The target is an S24 family peptidase from Alphaproteobacteria, with this sequence: MHNADIRQRLDRMIRDRGSDYASLSRIIGRNPAYIQQFIKRGVPRRLSELDRKRLAQHFGIPESQLGAPESAPARPPAESLLPSSISYPSPQSALAIPFLDVGASAGDGTDPDSEKHTAALLFEPRYARTLASANPTALSAITVTGDSMFPTLSDGDQIIVDTADSARLRDGIYVIRVDGALLVKRLSLHPATRRLSIRSDNSSYPSYDNVDPADVEIIGRVRWVGRTLT

The starting binder is a nanobody (VHH), numbered sequentially along its chain: QVQLVESGGALVQPGGSLRLSCAASGFIVYLRPLRWYRQAPGKEREWVATIERGGGDTAYEDSVKGRFTISRDDARNTVYLQMNSLKPEDTAVYYCAKRYFSLSTGEPSTSWGQGTQVTVSS

Backbone model:
Amino acid sequence: MHNADIRQRLDRMIRDRGSDYASLSRIIGRNPAYIQQFIKRGVPRRLSELDRKRLAQHFGIPESQLGAPESAPARPPAESLLPSSISYPSPQSALAIPFLDVGASAGDGTDPDSEKHTAALLFEPRYARTLASANPTALSAITVTGDSMFPTLSDGDQIIVDTADSARLRDGIYVIRVDGALLVKRLSLHPATRRLSIRSDNSSYPSYDNVDPADVEIIGRVRWVGRTLT
Amino acid sequence: QVQLVESGGALVQPGGSLRLSCAASGFIVYLRPLRWYRQAPGKEREWVATIERGGGDTAYEDSVKGRFTISRDDARNTVYLQMNSLKPEDTAVYYCAKRYFSLSTGEPSTSWGQGTQVTVSS
Repeated sequence: MHNADIRQRLDRMIRDRGSDYASLSRIIGRNPAYIQQFIKRGVPRRLSELDRKRLAQHFGIPESQLGAPESAPARPPAESLLPSSISYPSPQSALAIPFLDVGASAGDGTDPDSEKHTAALLFEPRYARTLASANPTALSAITVTGDSMFPTLSDGDQIIVDTADSARLRDGIYVIRVDGALLVKRLSLHPATRRLSIRSDNSSYPSYDNVDPADVEIIGRVRWVGRTLT
Repeated sequence: QVQLVESGGALVQPGGSLRLSCAASGFIVYLRPLRWYRQAPGKEREWVATIERGGGDTAYEDSVKGRFTISRDDARNTVYLQMNSLKPEDTAVYYCAKRYFSLSTGEPSTSWGQGTQVTVSS
């Protein structure tokens, strides 16, 4: 691999990440001008083995992309369905949607020694705002258990719930609380009587009509579903 | 699990005041109507006051209007009953209650607290 190709690749990777030369130089333990001099002036003519290793580790790429001898055959080009470069968003631009704390092992065989994770789904803020009826800080994430909403929702699906959208019922999928447990159900409001229907999308589960909305604790409206495919 | 825990019941003289508290867990007080009931010795449990969900419209049984005030603190998930100008006929066990629709039975049901004793006597 020619040194000019290495410099162009490194410069592109720096731009794609929104980094600067001085910051990258410091990360690899060099003076702040080092990376600029390498890219712009060609000094040094070659990266040292240590500098190449540190840069490769920082970017998450093989050292062969920075001029190391390849230890395996070059991967043949494949028809690309992906862009030739990837920009990573700044963490300061992401909006975190936290998972609700649901407690481990509420009576159904979950191992009590399983790690409890405080996790969040990170979204670009414009997109997160399209999910919220008012303020995206009212959004929460829940992992679906069971099949009562099949085929609309499956066991293991992740859903985003707008908790600010609970006082003003519209037809839709909602998280409700019954006897301390969270359930996901399809709710509809009769326009004339203002009585609630509670349905599971899985027809093997019961439906309830003529329910007083004041008797139901509605946590929020489901606005999004994500599913890990296997 | 839904729990309602009443407190603040005491012995007071006629004309006195008390504030009862109902601490709730297992549900969000703002999202549900909550009610106070009372049961005097040898009598049936009777409705006293209601605070509605959301904006918090209130309603009172006629004999307590103007003397009792129901309110809530959403940050503490707690409902209060302020009782002023207490009379001997206010002597009762006071209960906090939440009505709900039970999916397991398909019928309305009620969650009750354990109650707190209010005694008004000279």

All structures and binding effects described here come from computation rather than measurement.

The G26I variant, altered in CDR1, is predicted to bind less strongly than the starting design. Binder G26 only grazes target R177 and G180, and with isoleucine there the binder cannot be placed reliably on the target. So little contact does not explain the loss, although the loop may need the backbone freedom of glycine. The starting design remains the parent sequence, the best so far and the basis of the next variant.

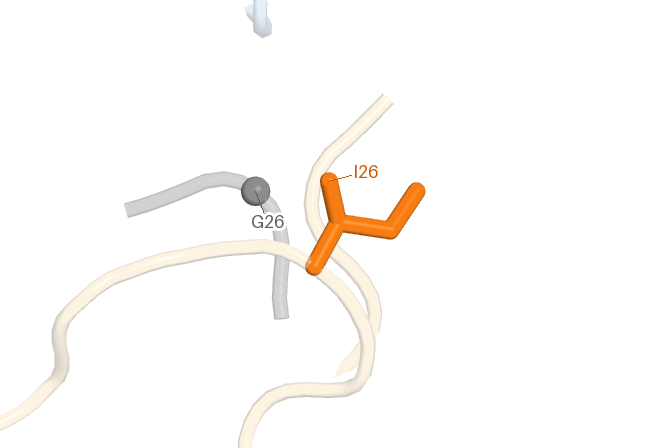
G26I laid onto the earlier design's pose, with the old residue gray and the new one orange; target residues, blue in close-ups, are too distant to be drawn here. Here and below, any dashes link polar atoms that lie close in one sampled model; the description keeps to bonds found in a majority of the models.

What L103M in CDR3 produces is tighter predicted binding. The binder's leucine rests against target V178 and Y208, with a backbone hydrogen bond to Y208. Methionine keeps all of this and also reaches target L183 and I198, which suggests that its longer, flexible side chain fills this hydrophobic patch more completely. The swap enters the parent sequence.

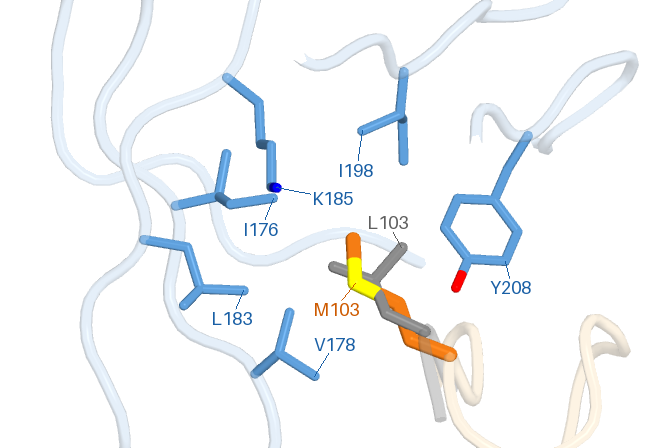
L103M among target I176, V178, L183, K185, I198 and Y208.

With M103I, the binder is expected to hold the target less firmly. Isoleucine retains the contacts with target V178 and Y208, including the backbone hydrogen bond, but loses L183 and I198. Leucine and isoleucine are both branched and both fall short of these residues, so reach and shape appear to matter beyond hydrophobicity alone. M103 stays.

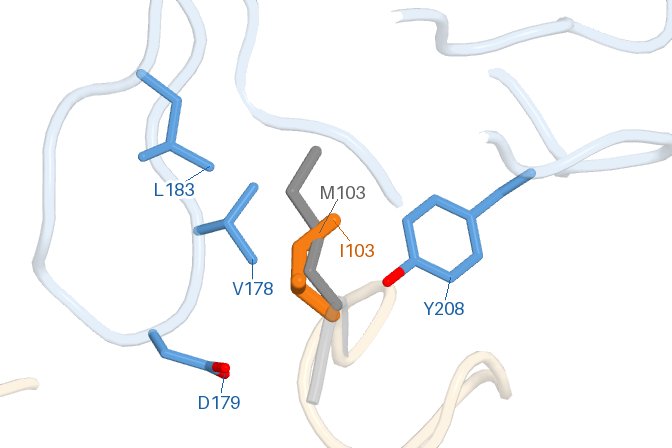
M103I near target V178, D179, L183 and Y208, with the old binder laid onto the new pose.

The F101I variant, also in CDR3, is predicted to associate far less readily than the parent sequence. Binder F101 lies against target Y208, V211 and D215, and its backbone hydrogen-bonds to that of D215. Isoleucine leaves no dependable binding geometry. The smaller, β-branched side chain probably cannot replace the broad face of the ring, and F101 is retained.

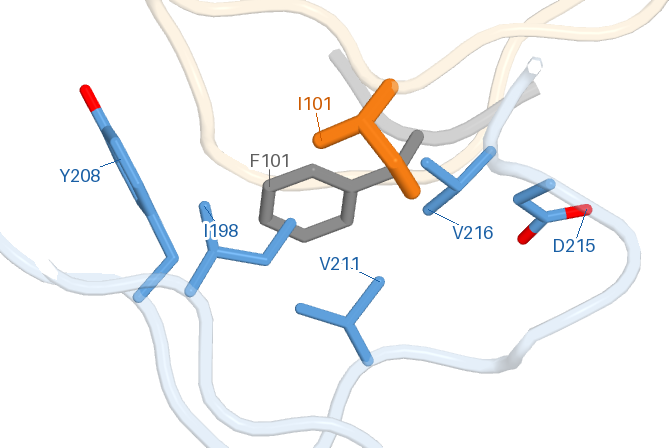
F101I beside target I198, Y208, V211, D215 and V216.

The F27R variant in CDR1 is expected to bind much less strongly. Binder F27 makes only glancing contact with target R177 and E217, yet arginine leaves the binder's placement uncertain. A positive charge near target R177 may be unfavorable, or the loop may depend on a hydrophobic residue for its own shape. The swap is dropped.

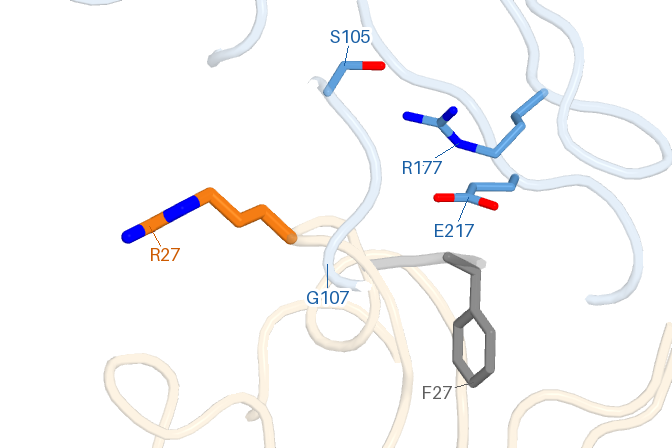
F27R laid onto the earlier design's pose, with target S105, G107, R177 and E217.

G106V in CDR3 produces much weaker computed binding. Binder G106 just brushes target Y208, and the valine variant yields no trustworthy model of the complex. A side chain here may crowd Y208 or distort the loop that presents binder F101 and M103. The parent sequence keeps its glycine.

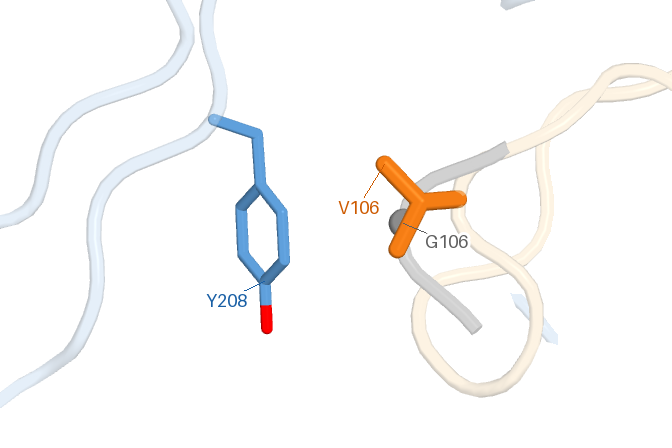
G106V next to target Y208.

With R53L in CDR2, the binder is predicted to grip the target less firmly. In the parent sequence, R53 donates a hydrogen bond to the backbone of target S166. Leucine is shorter, has no side-chain donor and makes no persistent contact with the target. Loss of this polar link is the likely cost, and R53 is kept.

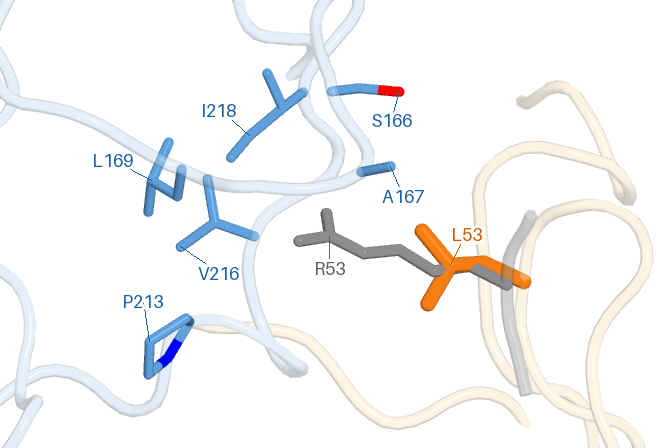
R53L with target S166, A167, L169, P213, V216 and I218.

The G106W variant is expected to associate far less readily than the parent sequence. Glycine's faint contact with target Y208 again gives way to a complex that cannot be modelled with confidence. Both the modest valine and the bulky tryptophan fare badly, which points to a need for very small size or for a backbone conformation suited to glycine. The swap is set aside.

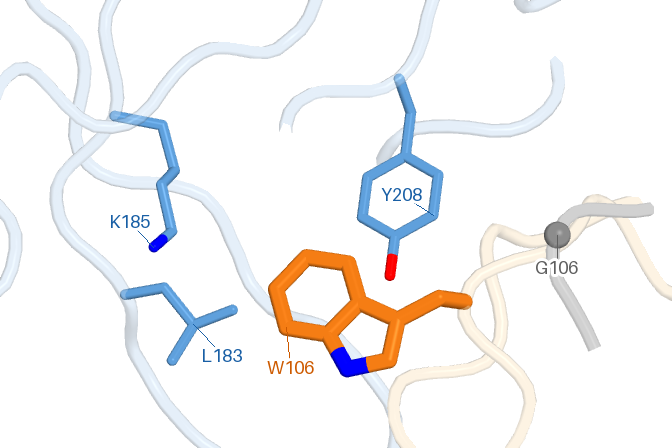
G106W near target L183, K185 and Y208.

The R32N variant in CDR1 is predicted to bind more strongly. Binder R32 hydrogen-bonds to the backbone of target A214 and stretches along D215, V216 and E217. Asparagine confines itself to target E217, touching it and forming a hydrogen bond. A short, well-placed polar group seems to be worth more here than a long, mobile cation, even beside acidic residues. N32 joins M103 in the parent sequence.

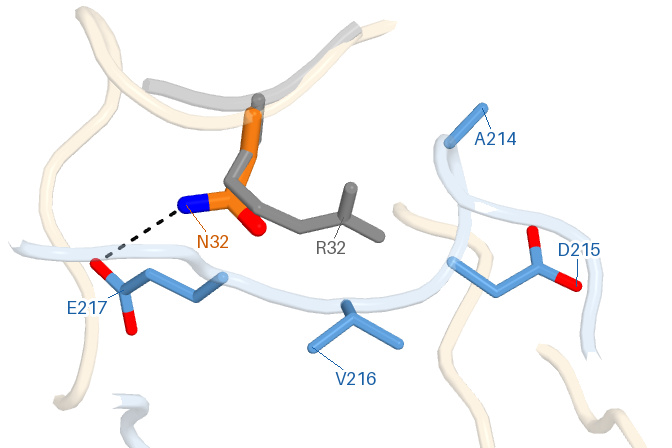
R32N alongside target A214, D215, V216 and E217.

What L31F in CDR1 produces is essentially unaltered predicted binding. Binder L31 sits against target E217 and I219, and phenylalanine keeps both while extending to T163. The added contact brings no evident gain, perhaps because leucine already covers the useful surface. The parent sequence keeps L31.

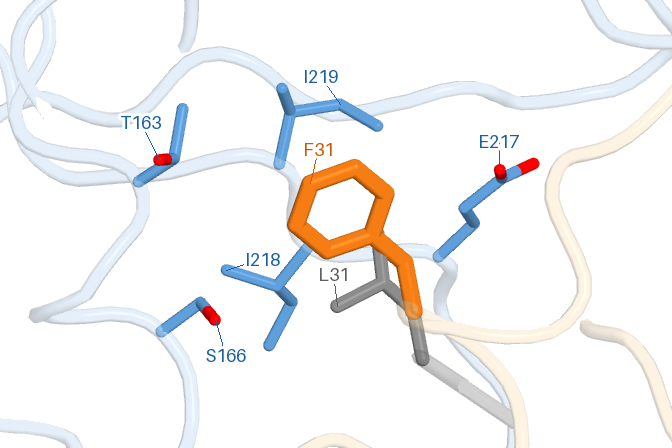
L31F with target T163, S166, E217, I218 and I219.

With F27M, the modelled binder holds the target about as firmly. Phenylalanine skims target R177 and E217, whereas methionine skims only E217. Since methionine is tolerated and arginine is not, this position appears to need hydrophobic character more than an aromatic ring, possibly to support CDR1. The swap is not carried forward.

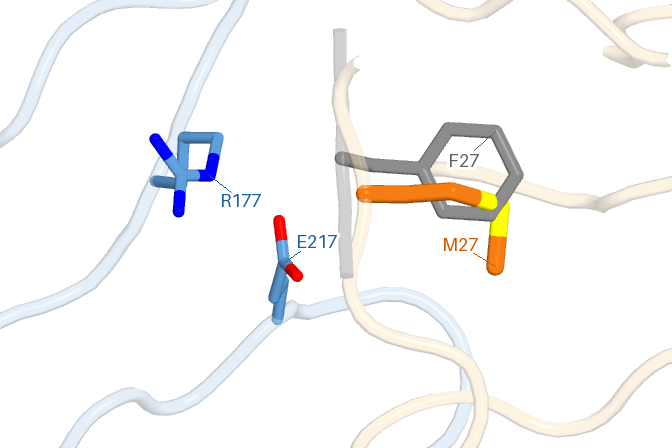
F27M near target R177 and E217.

The N32H variant is predicted to associate less readily than the parent sequence. Histidine still touches target E217 but does not make asparagine's hydrogen bond. Elsewhere, binder L31 loses contact with target I219, while binder R53 gains contact with target A167. Neither histidine nor arginine hydrogen-bonds to E217 from this position, which supports that bond as the source of asparagine's advantage. N32 stays.

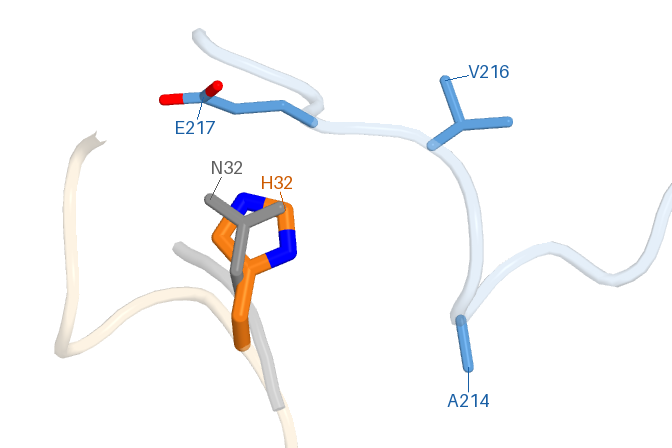
N32H beside target A214, V216 and E217.

The F101I variant, now made in the parent sequence carrying N32, is expected to bind much less strongly. As before, phenylalanine contacts target Y208, V211 and D215 and shares a backbone hydrogen bond with D215, while isoleucine gives no reliable arrangement of the two proteins. The change in CDR1 apparently does not relieve the dependence on this ring, and F101 remains.

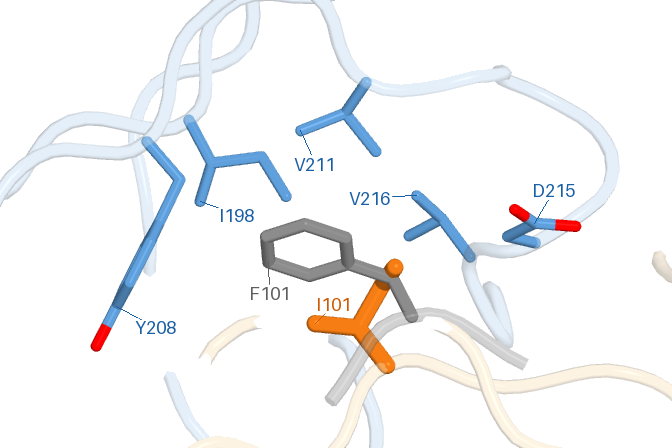
F101I in the N32 background, with target I198, Y208, V211, D215 and V216.

P108S in CDR3 produces much tighter predicted binding. Proline scarcely reaches target D215, whereas serine settles against it and forms a hydrogen bond. Elsewhere along the loop, target D179 gains hydrogen bonds from binder S102 and from the backbones of M103 and S104. Binder R99 loses its close packing with target D215 but keeps the salt bridge. Serine supplies a donor suited to a carboxylate, and removing the proline ring may also let CDR3 adjust toward D179, although this variant cannot separate the two effects. The swap is kept.

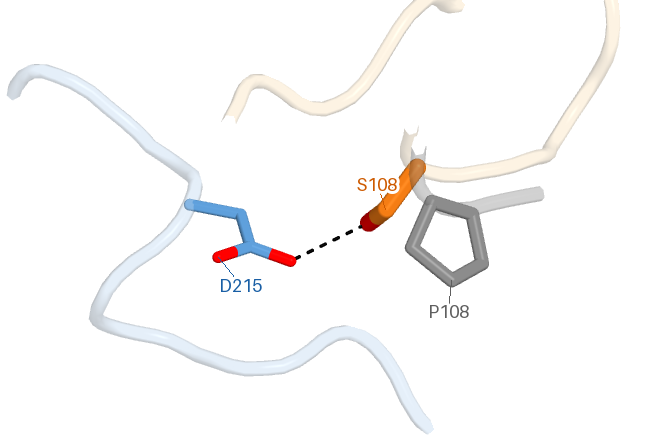
P108S next to target D215.

The best design overall is R32N+L103M+P108S. It is predicted to bind far more strongly than the starting design, and its interface is modelled with confidence.

Its sequence is: QVQLVESGGALVQPGGSLRLSCAASGFIVYLNPLRWYRQAPGKEREWVATIERGGGDTAYEDSVKGRFTISRDDARNTVYLQMNSLKPEDTAVYYCAKRYFSMSTGESSTSWGQGTQVTVSS

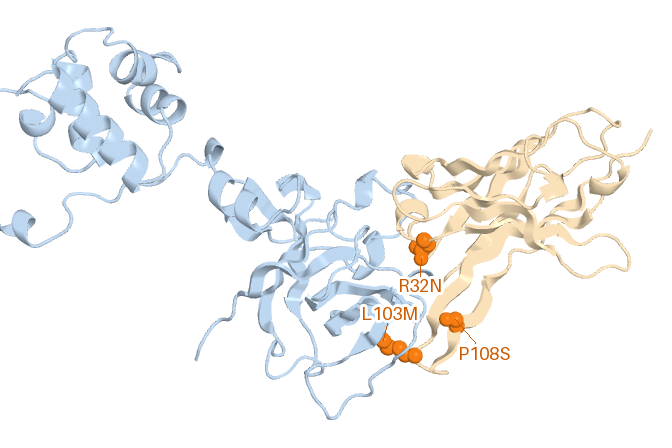
The whole final complex, with the target pale blue, the binder pale orange and the side chains changed by R32N+L103M+P108S as orange spheres.

Against this target, the predictions favor a binder whose CDR3 covers the hydrophobic patch around target Y208 and hydrogen-bonds to the acidic residues beside it. Binder position 101 is best served by an aromatic ring, which meets target I198, Y208 and V211 while the backbone pairs with D215. Position 103 favors a long, unbranched hydrophobic side chain that reaches target L183 and I198. Small polar residues suit the acidic sites, with binder N32 at target E217, binder S108 at target D215 alongside the R99 salt bridge, and binder S102, together with the backbones of M103 and S104, at target D179. Binder position 53 favors a long donor such as arginine, which in the final design bonds to the backbone of target P213 and V216.

In CDR1, the predictions tolerate leucine or phenylalanine at binder position 31, and phenylalanine or methionine at 27. They argue against isoleucine at 101, branched side chains at 103, larger polar residues at 32, leucine at 53 and proline at 108. Binder positions with little target contact also need care: the predictions favor keeping positive charge away from 27 and leaving the glycines at 26 and 106 in place.